Design review of an antibody Fv against a predicted bacterial transcriptional regulator

The target regulator, possibly a single domain: MRSQRSHKDRPLYMISVAAQLAGMHPQTLRIYERKRLIKPKRSAGNTRLYSDADIERLRLIQRLTQEEGINLAGVVRILELEDRIECLQAELEQARLELSQAERRLAMEIQRMRQSMRADIVHIPRGGIVRRGD

The starting Fv: VH: EVQLQQSGPDLVKPGASVKISCKTSGYTFTKYTMHWVKQSHGKSLEWIGGIFPGSGSTSYNQKFKDKATMTVDKSSSTGYMELRSLTSEDSAVYYCTRNGLYYPSRRAFPYWGQGTLVTVSS VL: DIQMTQTTSSLSASLGDRVTITCSASQGIDNDLNWYQQKPDGTVKLLIYYANRLYSGVPSRFSGSGSGTDYSLTISNLEPEDIATYYCQQSYSVTDTFGGGTKLEIK

Modelled complex:
């Protein structure tokens, strides 16, 4: 089943449409822009154009302020912390990958050491193979 | 770790097309926009456009809309950019990039592929 | 399109120096300005976004400043690994544009 969702970051909506989609007054969007909670892109004519990502962020801000009673300064901090959490999770996953790779390299080196300590096979002409090293 | 692994260098003739791949890992492919950037030899960077893998929807720099076509394959987490009707002006290194999670880092490119050299020779 | 201008194309400095790289926009861009480092091997990293915010994992000797049309990147204590070309980029308009770059060399 194909998704019908638009380009999430594509600047699509003028302020009146964005306000309508977010369930807010256009003046509220301007206030949030001044507080750096959102930032629409600008067309060549300097018109604000909001994306679907902007709309999702506006709805999140509305939930935090209206349903959870968090003031706008608190909302700014929450969004910054969520961005930091995403970065830290990526750094943690990288560190886990590097550890796993180091563990595999160590295991391979130990296996090579074991093989070199046991690698001698000596043929005896009178009908036998004798293992050396054990 | 977030990685963007691009296809290797291409040497192509004028008038032909080339398709560059960008295989991604370490993040949810459909959560972010993939962008493409051109760097002509020793010169500035130019934004070509962005594609959102969830829908395949594109946004192009008007300069490149008749030159480049971006697509994605969600099943392999791979983006593609095809350049058509190649001329010597298209010889460059091409990068794929990924944006951040929330504004303002969503407006930046924190992750870059290694670049793909395209050389158009007569 | 918004033109981004880095008037200094090449800059030489000594280890330990404080270095400032500038970038101007052809119109106000309201701090939607990012800085990138491109190493000689072609590797590109985000340093600064939104004019003055340090990206995760970037050394604190890098800082950004400016407003309106005029922005700068400062390296407070130049180290050998800082040999690179530095690009500014605006994300204010629907078409992103980059500056021409400033190549930083160690004397």
């Amino acid at each position: 089943m194909r998704s019908q969702r638009s380009h999430k970051d594509r600047p699509l909506y003028m302020i009146s449409v964005a306000a309508q989609l977010a369930g807010m007054h256009p003046q509220t969007l301007r206030i949030y822009e001044r507080k750096r909670l959102i930032k629409p892109k600008r067309s060549a004519g300097n018109t604000r154009l909001y994306s679907d990502a902007d709309i999702e962020r506006l709805r999140l801000i509305q939930r935090l302020t209206q349903e959870e009673g968090i003031n706008l300064a608190g909302v700014v901090r929450i969004l910054e912390l969520e961005d930091r959490i995403e970065c830290l999770q990526a750094e943690l996953e990288q560190a886990r990958l590097e550890l796993s790779q180091a563990e595999r390299r160590l295991a391979m080196e130990i296996q090579r050491m074991r093989q070199s300590m046991r690698a001698d096979i000596v043929h005896i002409p009178r009908g036998g193979i004798v293992r050396r090293g054990d | 770790e977030v990685q963007l692994q691009q296809s290797g260098p291409d040497l192509v003739k004028p008038g032909a097309s080339v398709k560059i791949s960008c295989k991604t890992s370490g993040y949810t492919f459909t959560k972010y926009t993939m962008h493409w950037v051109k760097q002509s030899h020793g010169k500035s960077l130019e934004w070509i456009g962005g594609i959102f893998p969830g829908s395949g929807s594109t946004s192009y720099n008007q300069k490149f809309k008749d030159k480049a076509t971006m697509t994605v394959d969600k099943s392999s987490s791979t983006g593609y950019m095809e350049l058509r009707s190649l001329t010597s002006e298209d010889s460059a290194v091409y990068y794929c990039t990924r944006n951040g999670l929330y504004y303002p880092s969503r407006r930046a490119f924190p992750y870059w592929g290694q670049g793909t050299l395209v050389t158009v020779s007569s | 399109d918004i033109q981004m201008t880095q008037t200094t194309s090449s800059l030489s400095a000594s280890l330990g120096d404080r270095v400032t790289i500038t970038c101007s926009a052809s119109q106000g861009i309201d701090n939607d300005l990012n800085w990138y480092q491109q190493k000689p091997d072609g590797t590109v990293k985000l340093l600064i976004y939104y004019a003055n915010r340090l990206y995760s994992g970037v050394p604190s000797r890098f800082s950004g400043s400016g407003s309106g049309t005029d922005y700068s990147l400062t390296i407070s204590n130049l180290e050998p690994e800082d040999i690179a070309t530095y690009y500014c980029q605006q994300s204010y308009s629907v078409t992103d544009t980059f500056g021409g770059g400033t190549k930083l060399e160690i004397k």

All structures and binding outcomes here come from prediction, and none is measured. Numbering is sequential along each chain, not by an antibody scheme. Binder residues are marked VH or VL, and unmarked residues belong to the target.

The site has three parts. The VH loops meet the stretch from Arg5 to Asp9, with VH Arg106 forming a salt bridge to Asp9. The VL loops face a basic segment from Arg36 to Arg42, pairing acidic side chains with Lys39 and Lys41. Both chains reach a helix bearing Glu82, Asp83, Glu86, Cys87 and Glu91.

1. The first candidate is VH T33G + VH S57T + VL D32E + VL S56R. VH Thr33 and VH Ser57 rest against His7, the threonine also hydrogen-bonding to Asp9. VL Asp32 pairs with Lys39, while VL Ser56 touches Cys87 and bonds to Glu91. The candidate scores below the starting design, which remains the current lead. No reliable pose emerges, so lost polar contacts are only a possible cause.

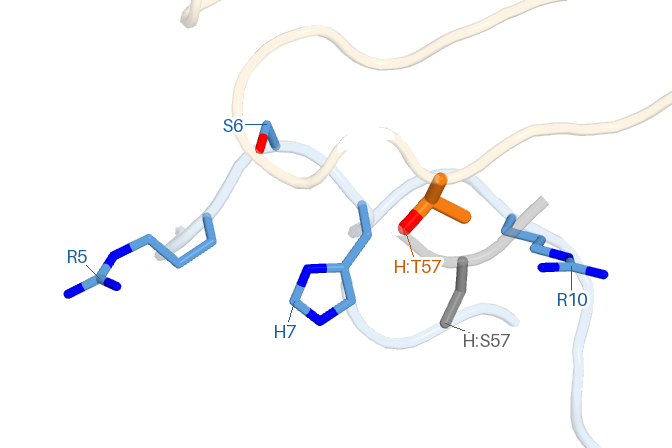
VH S57T, with the old side chain in gray, the new one in orange, and target Arg5, Ser6, His7 and Arg10 in blue. These views use one predicted model apiece and draw its polar contacts as dashes; only those that persist from model to model count as bonds in the text.

2. VH I51L changes a residue that only grazes His7. The prediction is essentially level, and the change is not kept. Leucine grazes His7 too, suggesting that the choice between these isomers matters little here.

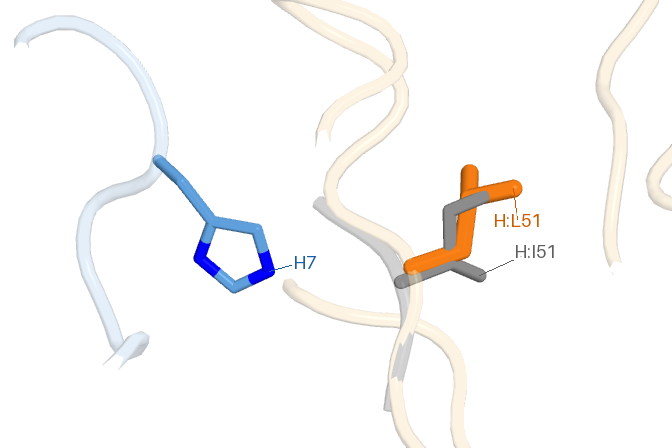
VH I51L beside target His7.

3. VH S55A + VH S57Y + VL Y50R + VL S93R replaces residues that contact Arg5, His7, Arg36 and Lys41, respectively. The combination underperforms in silico and is dropped. Its placement is uncertain, but the added arginines may be repelled by the basic segment, or the tyrosine may crowd His7.

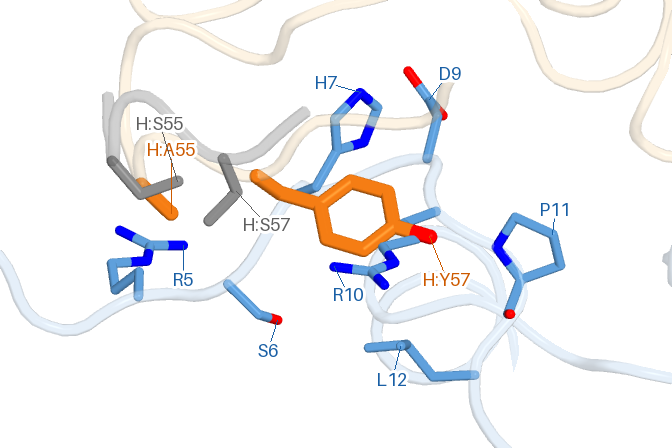
VH S57Y + VH S55A laid onto the earlier pose, with target Arg5 to His7 and Asp9 to Leu12.

4. VL D32F puts an aromatic ring in place of an aspartate that lies against Lys39 and forms a salt bridge with it. This candidate is expected to be a weaker binder than the current lead. There is no dependable structure to inspect, but phenylalanine cannot balance the lysine's charge, which is the likely cost.

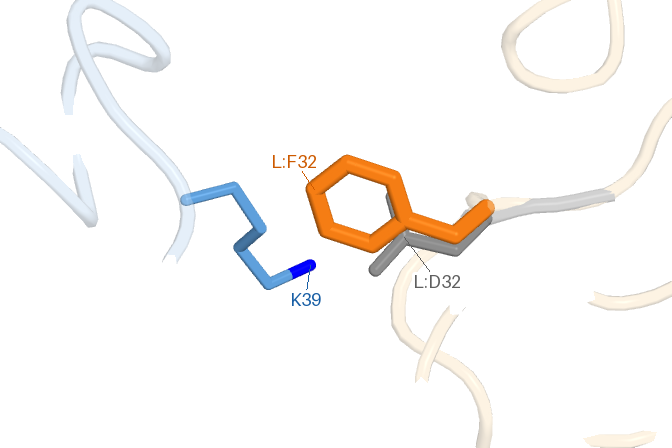
VL D32F superimposed on the earlier pose, with target Lys39.

5. VH Y32R + VH Y103L + VL D32H + VL Y55L alters both chains. VH Tyr32 hydrogen-bonds to Glu86, and VH Tyr103 touches Lys39 and makes a backbone hydrogen bond with Arg57. VL Asp32 pairs with Lys39, and VL Tyr55 leans on Cys87. The candidate comes out behind in the prediction, with no settled pose. Losing the VL aspartate could suffice, though the tyrosine replacements may contribute.

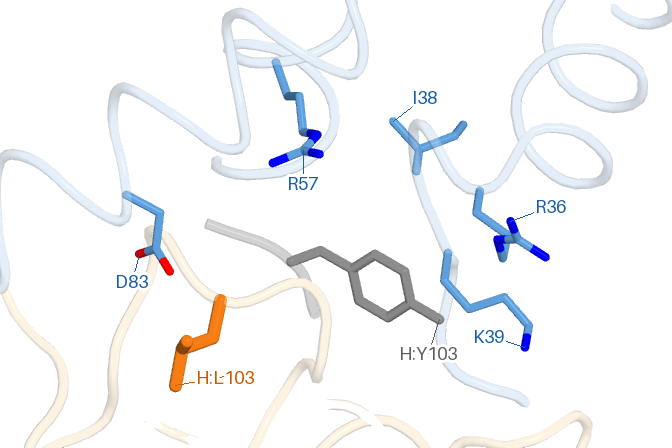
VH Y103L laid onto the earlier pose among target Arg36, Ile38, Lys39, Arg57 and Asp83.

6. Next is VH I51Q + VH T58D + VH L101R + VL D32E. VH Ile51 and VH Thr58 skim the loop around His7, VH Leu101 brushes the acidic helix, and VL Asp32 pairs with Lys39. The set scores below the current lead and cannot be placed reliably. Glutamate keeps the charge at VL position 32 but may be too long, although neither this candidate nor the first isolates it.

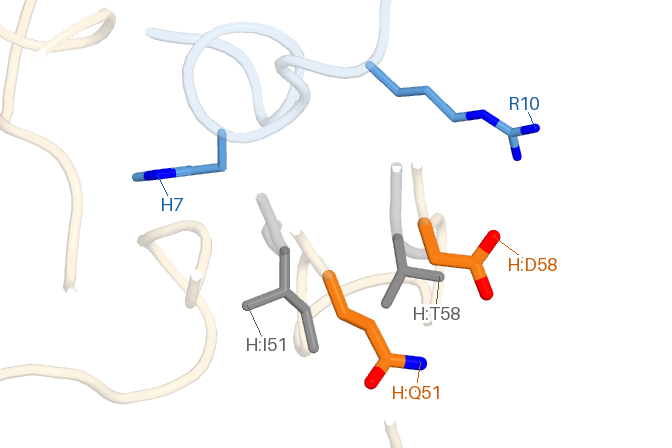
VH T58D + VH I51Q with target His7 and Arg10.

7. VL S93R now appears alone, replacing a serine that makes a backbone hydrogen bond with Lys41. It scores about the same as the current lead, so serine stays. Arginine preserves that bond, lies along Arg42, Ser43 and Ala44, and bonds to the backbone of the latter two. The extra contacts bring no clear predicted gain, perhaps because ordering a flexible, charged side chain offsets them.

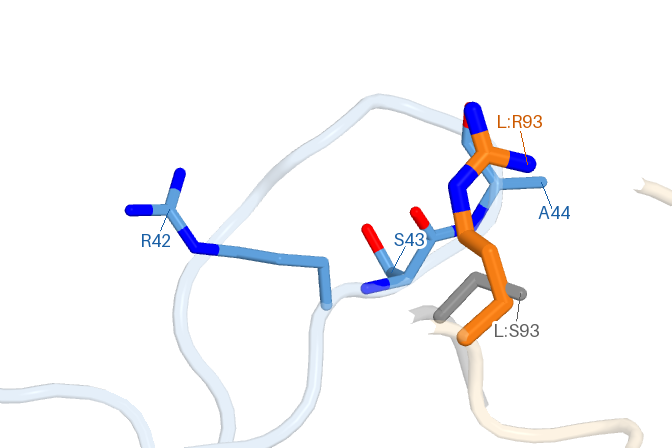
VL S93R alongside target Arg42, Ser43 and Ala44.

8. VH R107H replaces an arginine that hydrogen-bonds to the backbone of Lys39 and Pro40 while pressing against the positively charged Lys41. The candidate outperforms the starting design in silico and becomes the current lead. Histidine gives up those bonds but nestles against Lys39 and Lys41, and VL Ser91 gains a backbone hydrogen bond with Lys41. Being mostly neutral, histidine probably relieves repulsion while maintaining contact.

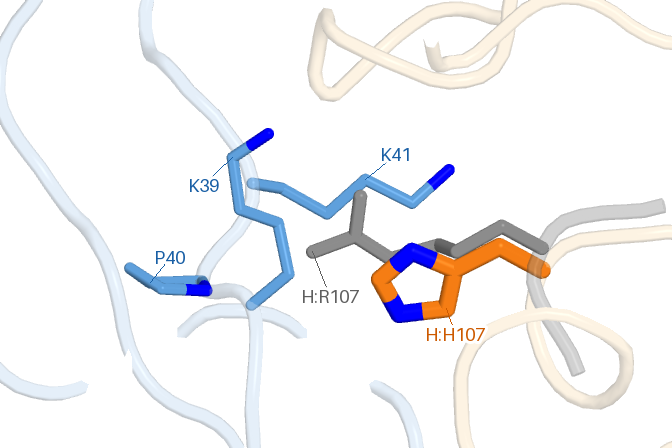
VH R107H with target Lys39, Pro40 and Lys41.

9. VH K31R exchanges basic residues at a position with no lasting target contact. The predicted result is about unchanged, and the current lead keeps lysine. Arginine finds no steady partner either, which probably explains the tie.

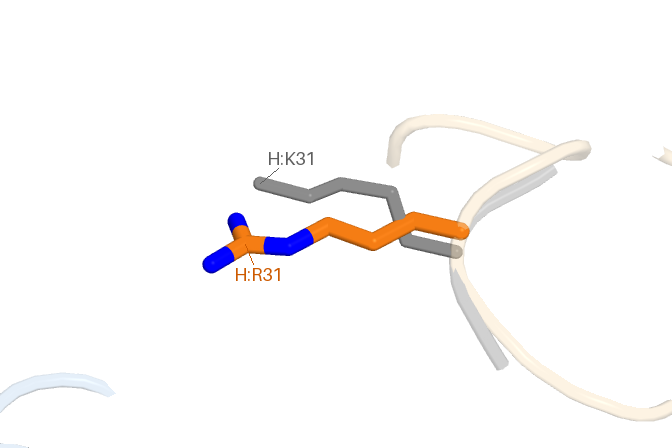
VH K31R, with no target residue near enough to draw.

10. VL D30N turns an aspartate that forms a salt bridge with Lys39 into its neutral amide. A weaker binder is expected, and the aspartate is retained. The new contacts are uncertain, but because the side chain's size hardly changes, the lost charge is the likeliest cause.

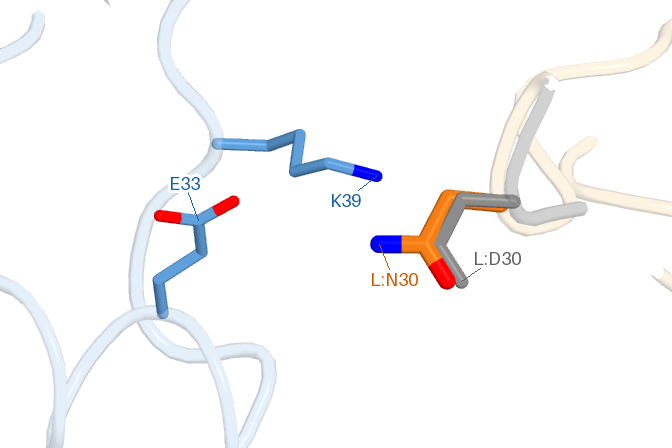
VL D30N near target Glu33 and Lys39.

11. VH S57P + VH S105V + VL D30I + VL Y50F makes each position less polar. VH Ser57 touches His7, VH Ser105 hydrogen-bonds to Asp83, VL Asp30 pairs with Lys39, and VL Tyr50 both rests on and bonds to Arg36. The candidate falls far behind in the prediction and yields no trustworthy pose. None of the new side chains can supply those polar bonds, and proline may distort its loop, but the effects cannot be separated.

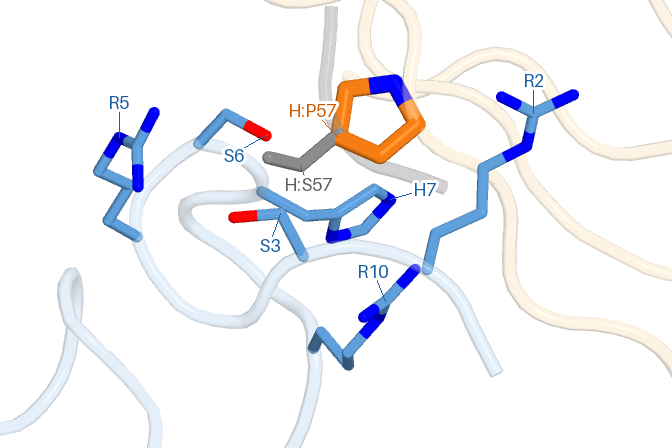
VH S57P with target Arg2, Ser3, Arg5, Ser6, His7 and Arg10.

12. VH S105D places an acid where serine hydrogen-bonds to Asp83. It comes out ahead in the prediction and joins VH R107H in the current lead. The Fv shifts, leaving the aspartate without a steady target partner. VH Lys31 gains a salt bridge to Glu86 and VH Ser57 a hydrogen bond to His7, while VH Phe52 leaves His7 and VH Thr58 loses a bond to Arg10. Any benefit seems indirect, perhaps through this repositioning.

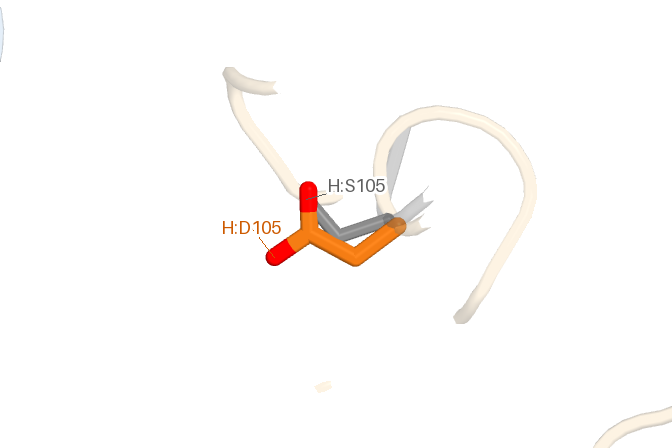
VH S105D, with the old binder laid onto the new pose and no target residue close enough to show.

13. VH S57A + VH N99V + VH Y102F + VL Y92S spans the site. VH Ser57 and VH Asn99 hydrogen-bond to His7 and Asp9, respectively, and VH Tyr102 rests on Leu79 and Glu80. VL Tyr92 lies against Arg42, pairs with its backbone and bonds to Asn46. The candidate scores far below the current lead. The bonds to His7, Asp9 and Asn46 disappear, and VL Ser92 keeps only the backbone pairing. VH Ala57 still touches His7, and VH Phe102 meets Arg57, Val76 and Glu80, but this packing apparently cannot offset the combined losses.

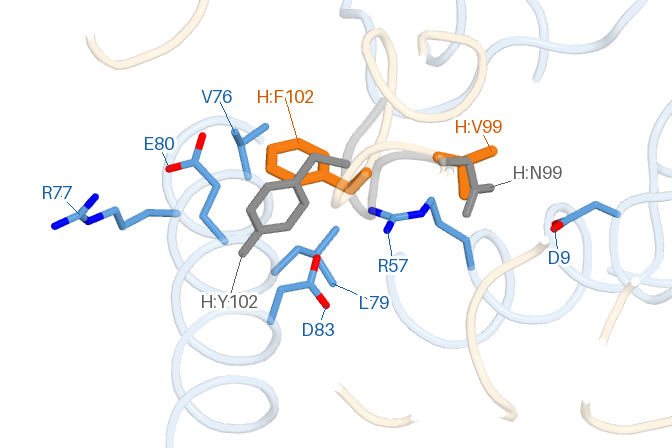
VH Y102F + VH N99V with target Asp9, Arg57, Val76, Arg77, Leu79, Glu80 and Asp83.

14. VH K31R + VH G54K + VH P104Y + VH D105S includes a return to the original serine. VH Lys31 forms a salt bridge with Glu86, VH Gly54 just reaches Gln4, and neither VH Pro104 nor VH Asp105 has a lasting target contact. The candidate is expected to be a stronger binder and becomes the current lead. The pose moves again, with VH Tyr104 lying against Lys39 and hydrogen-bonding to the Arg36 backbone. VH Arg31 merely brushes Lys8, and the other new residues have no steady partner. VH Phe52 regains His7 and VH Thr58 regains Arg10, though VH Thr33 loses its bond to Asp9. The tyrosine is a plausible contributor, but it is never tested alone.

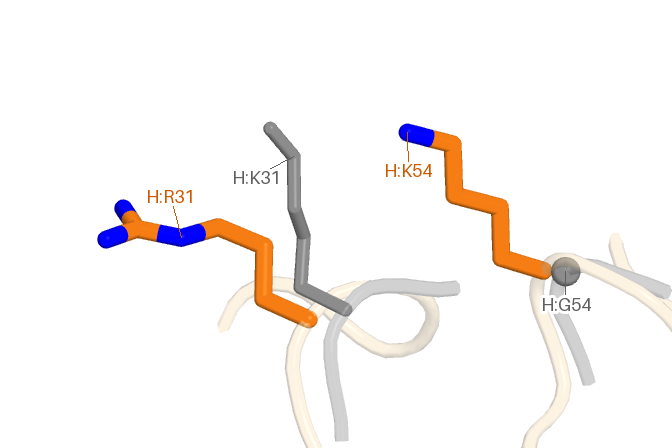
VH K31R + VH G54K, with the old binder laid onto the new pose and no target residue within drawing range.

The best design overall carries VH K31R + VH G54K + VH P104Y + VH R107H, with VL unchanged. It scores far above the start in silico, and its interface is predicted with moderate confidence.

Its sequence: VH: EVQLQQSGPDLVKPGASVKISCKTSGYTFTRYTMHWVKQSHGKSLEWIGGIFPKSGSTSYNQKFKDKATMTVDKSSSTGYMELRSLTSEDSAVYYCTRNGLYYYSRHAFPYWGQGTLVTVSS VL: DIQMTQTTSSLSASLGDRVTITCSASQGIDNDLNWYQQKPDGTVKLLIYYANRLYSGVPSRFSGSGSGTDYSLTISNLEPEDIATYYCQQSYSVTDTFGGGTKLEIK

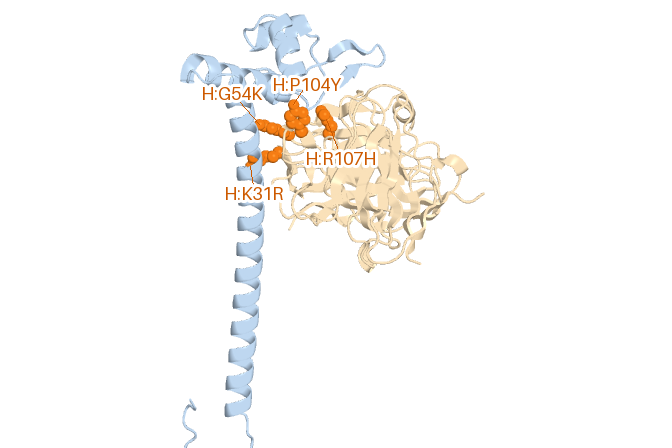
The whole final complex, with the target in pale blue, the binder in pale orange, and side chains that differ from the start as orange spheres.

The predictions favor acidic side chains facing the target's basic segment. VL Asp30 and VL Asp32 both pair with Lys39, and a single neutral replacement of either lowers predicted binding. VL Asp96, never varied, pairs with Lys41, beside which histidine is preferred to arginine at VH position 107. VL residues 91 to 94 hold Lys41 and Arg42 through backbone hydrogen bonds.

Elsewhere the evidence rests on modelled contacts and grouped changes. It supports aromatic packing by VH Phe52 on His7 and Lys8, VH Tyr102 on the acidic helix, VH Tyr103 on Ile38 and Arg57, and VH Tyr104 on Lys39. It also supports polar partners for Asp9, supplied by VH Asn99 and VH Arg106. The predictions discourage neutralizing the acids around Lys39, pressing a positive charge against the Lys41 side chain, and removing several hydrogen-bonding groups at once.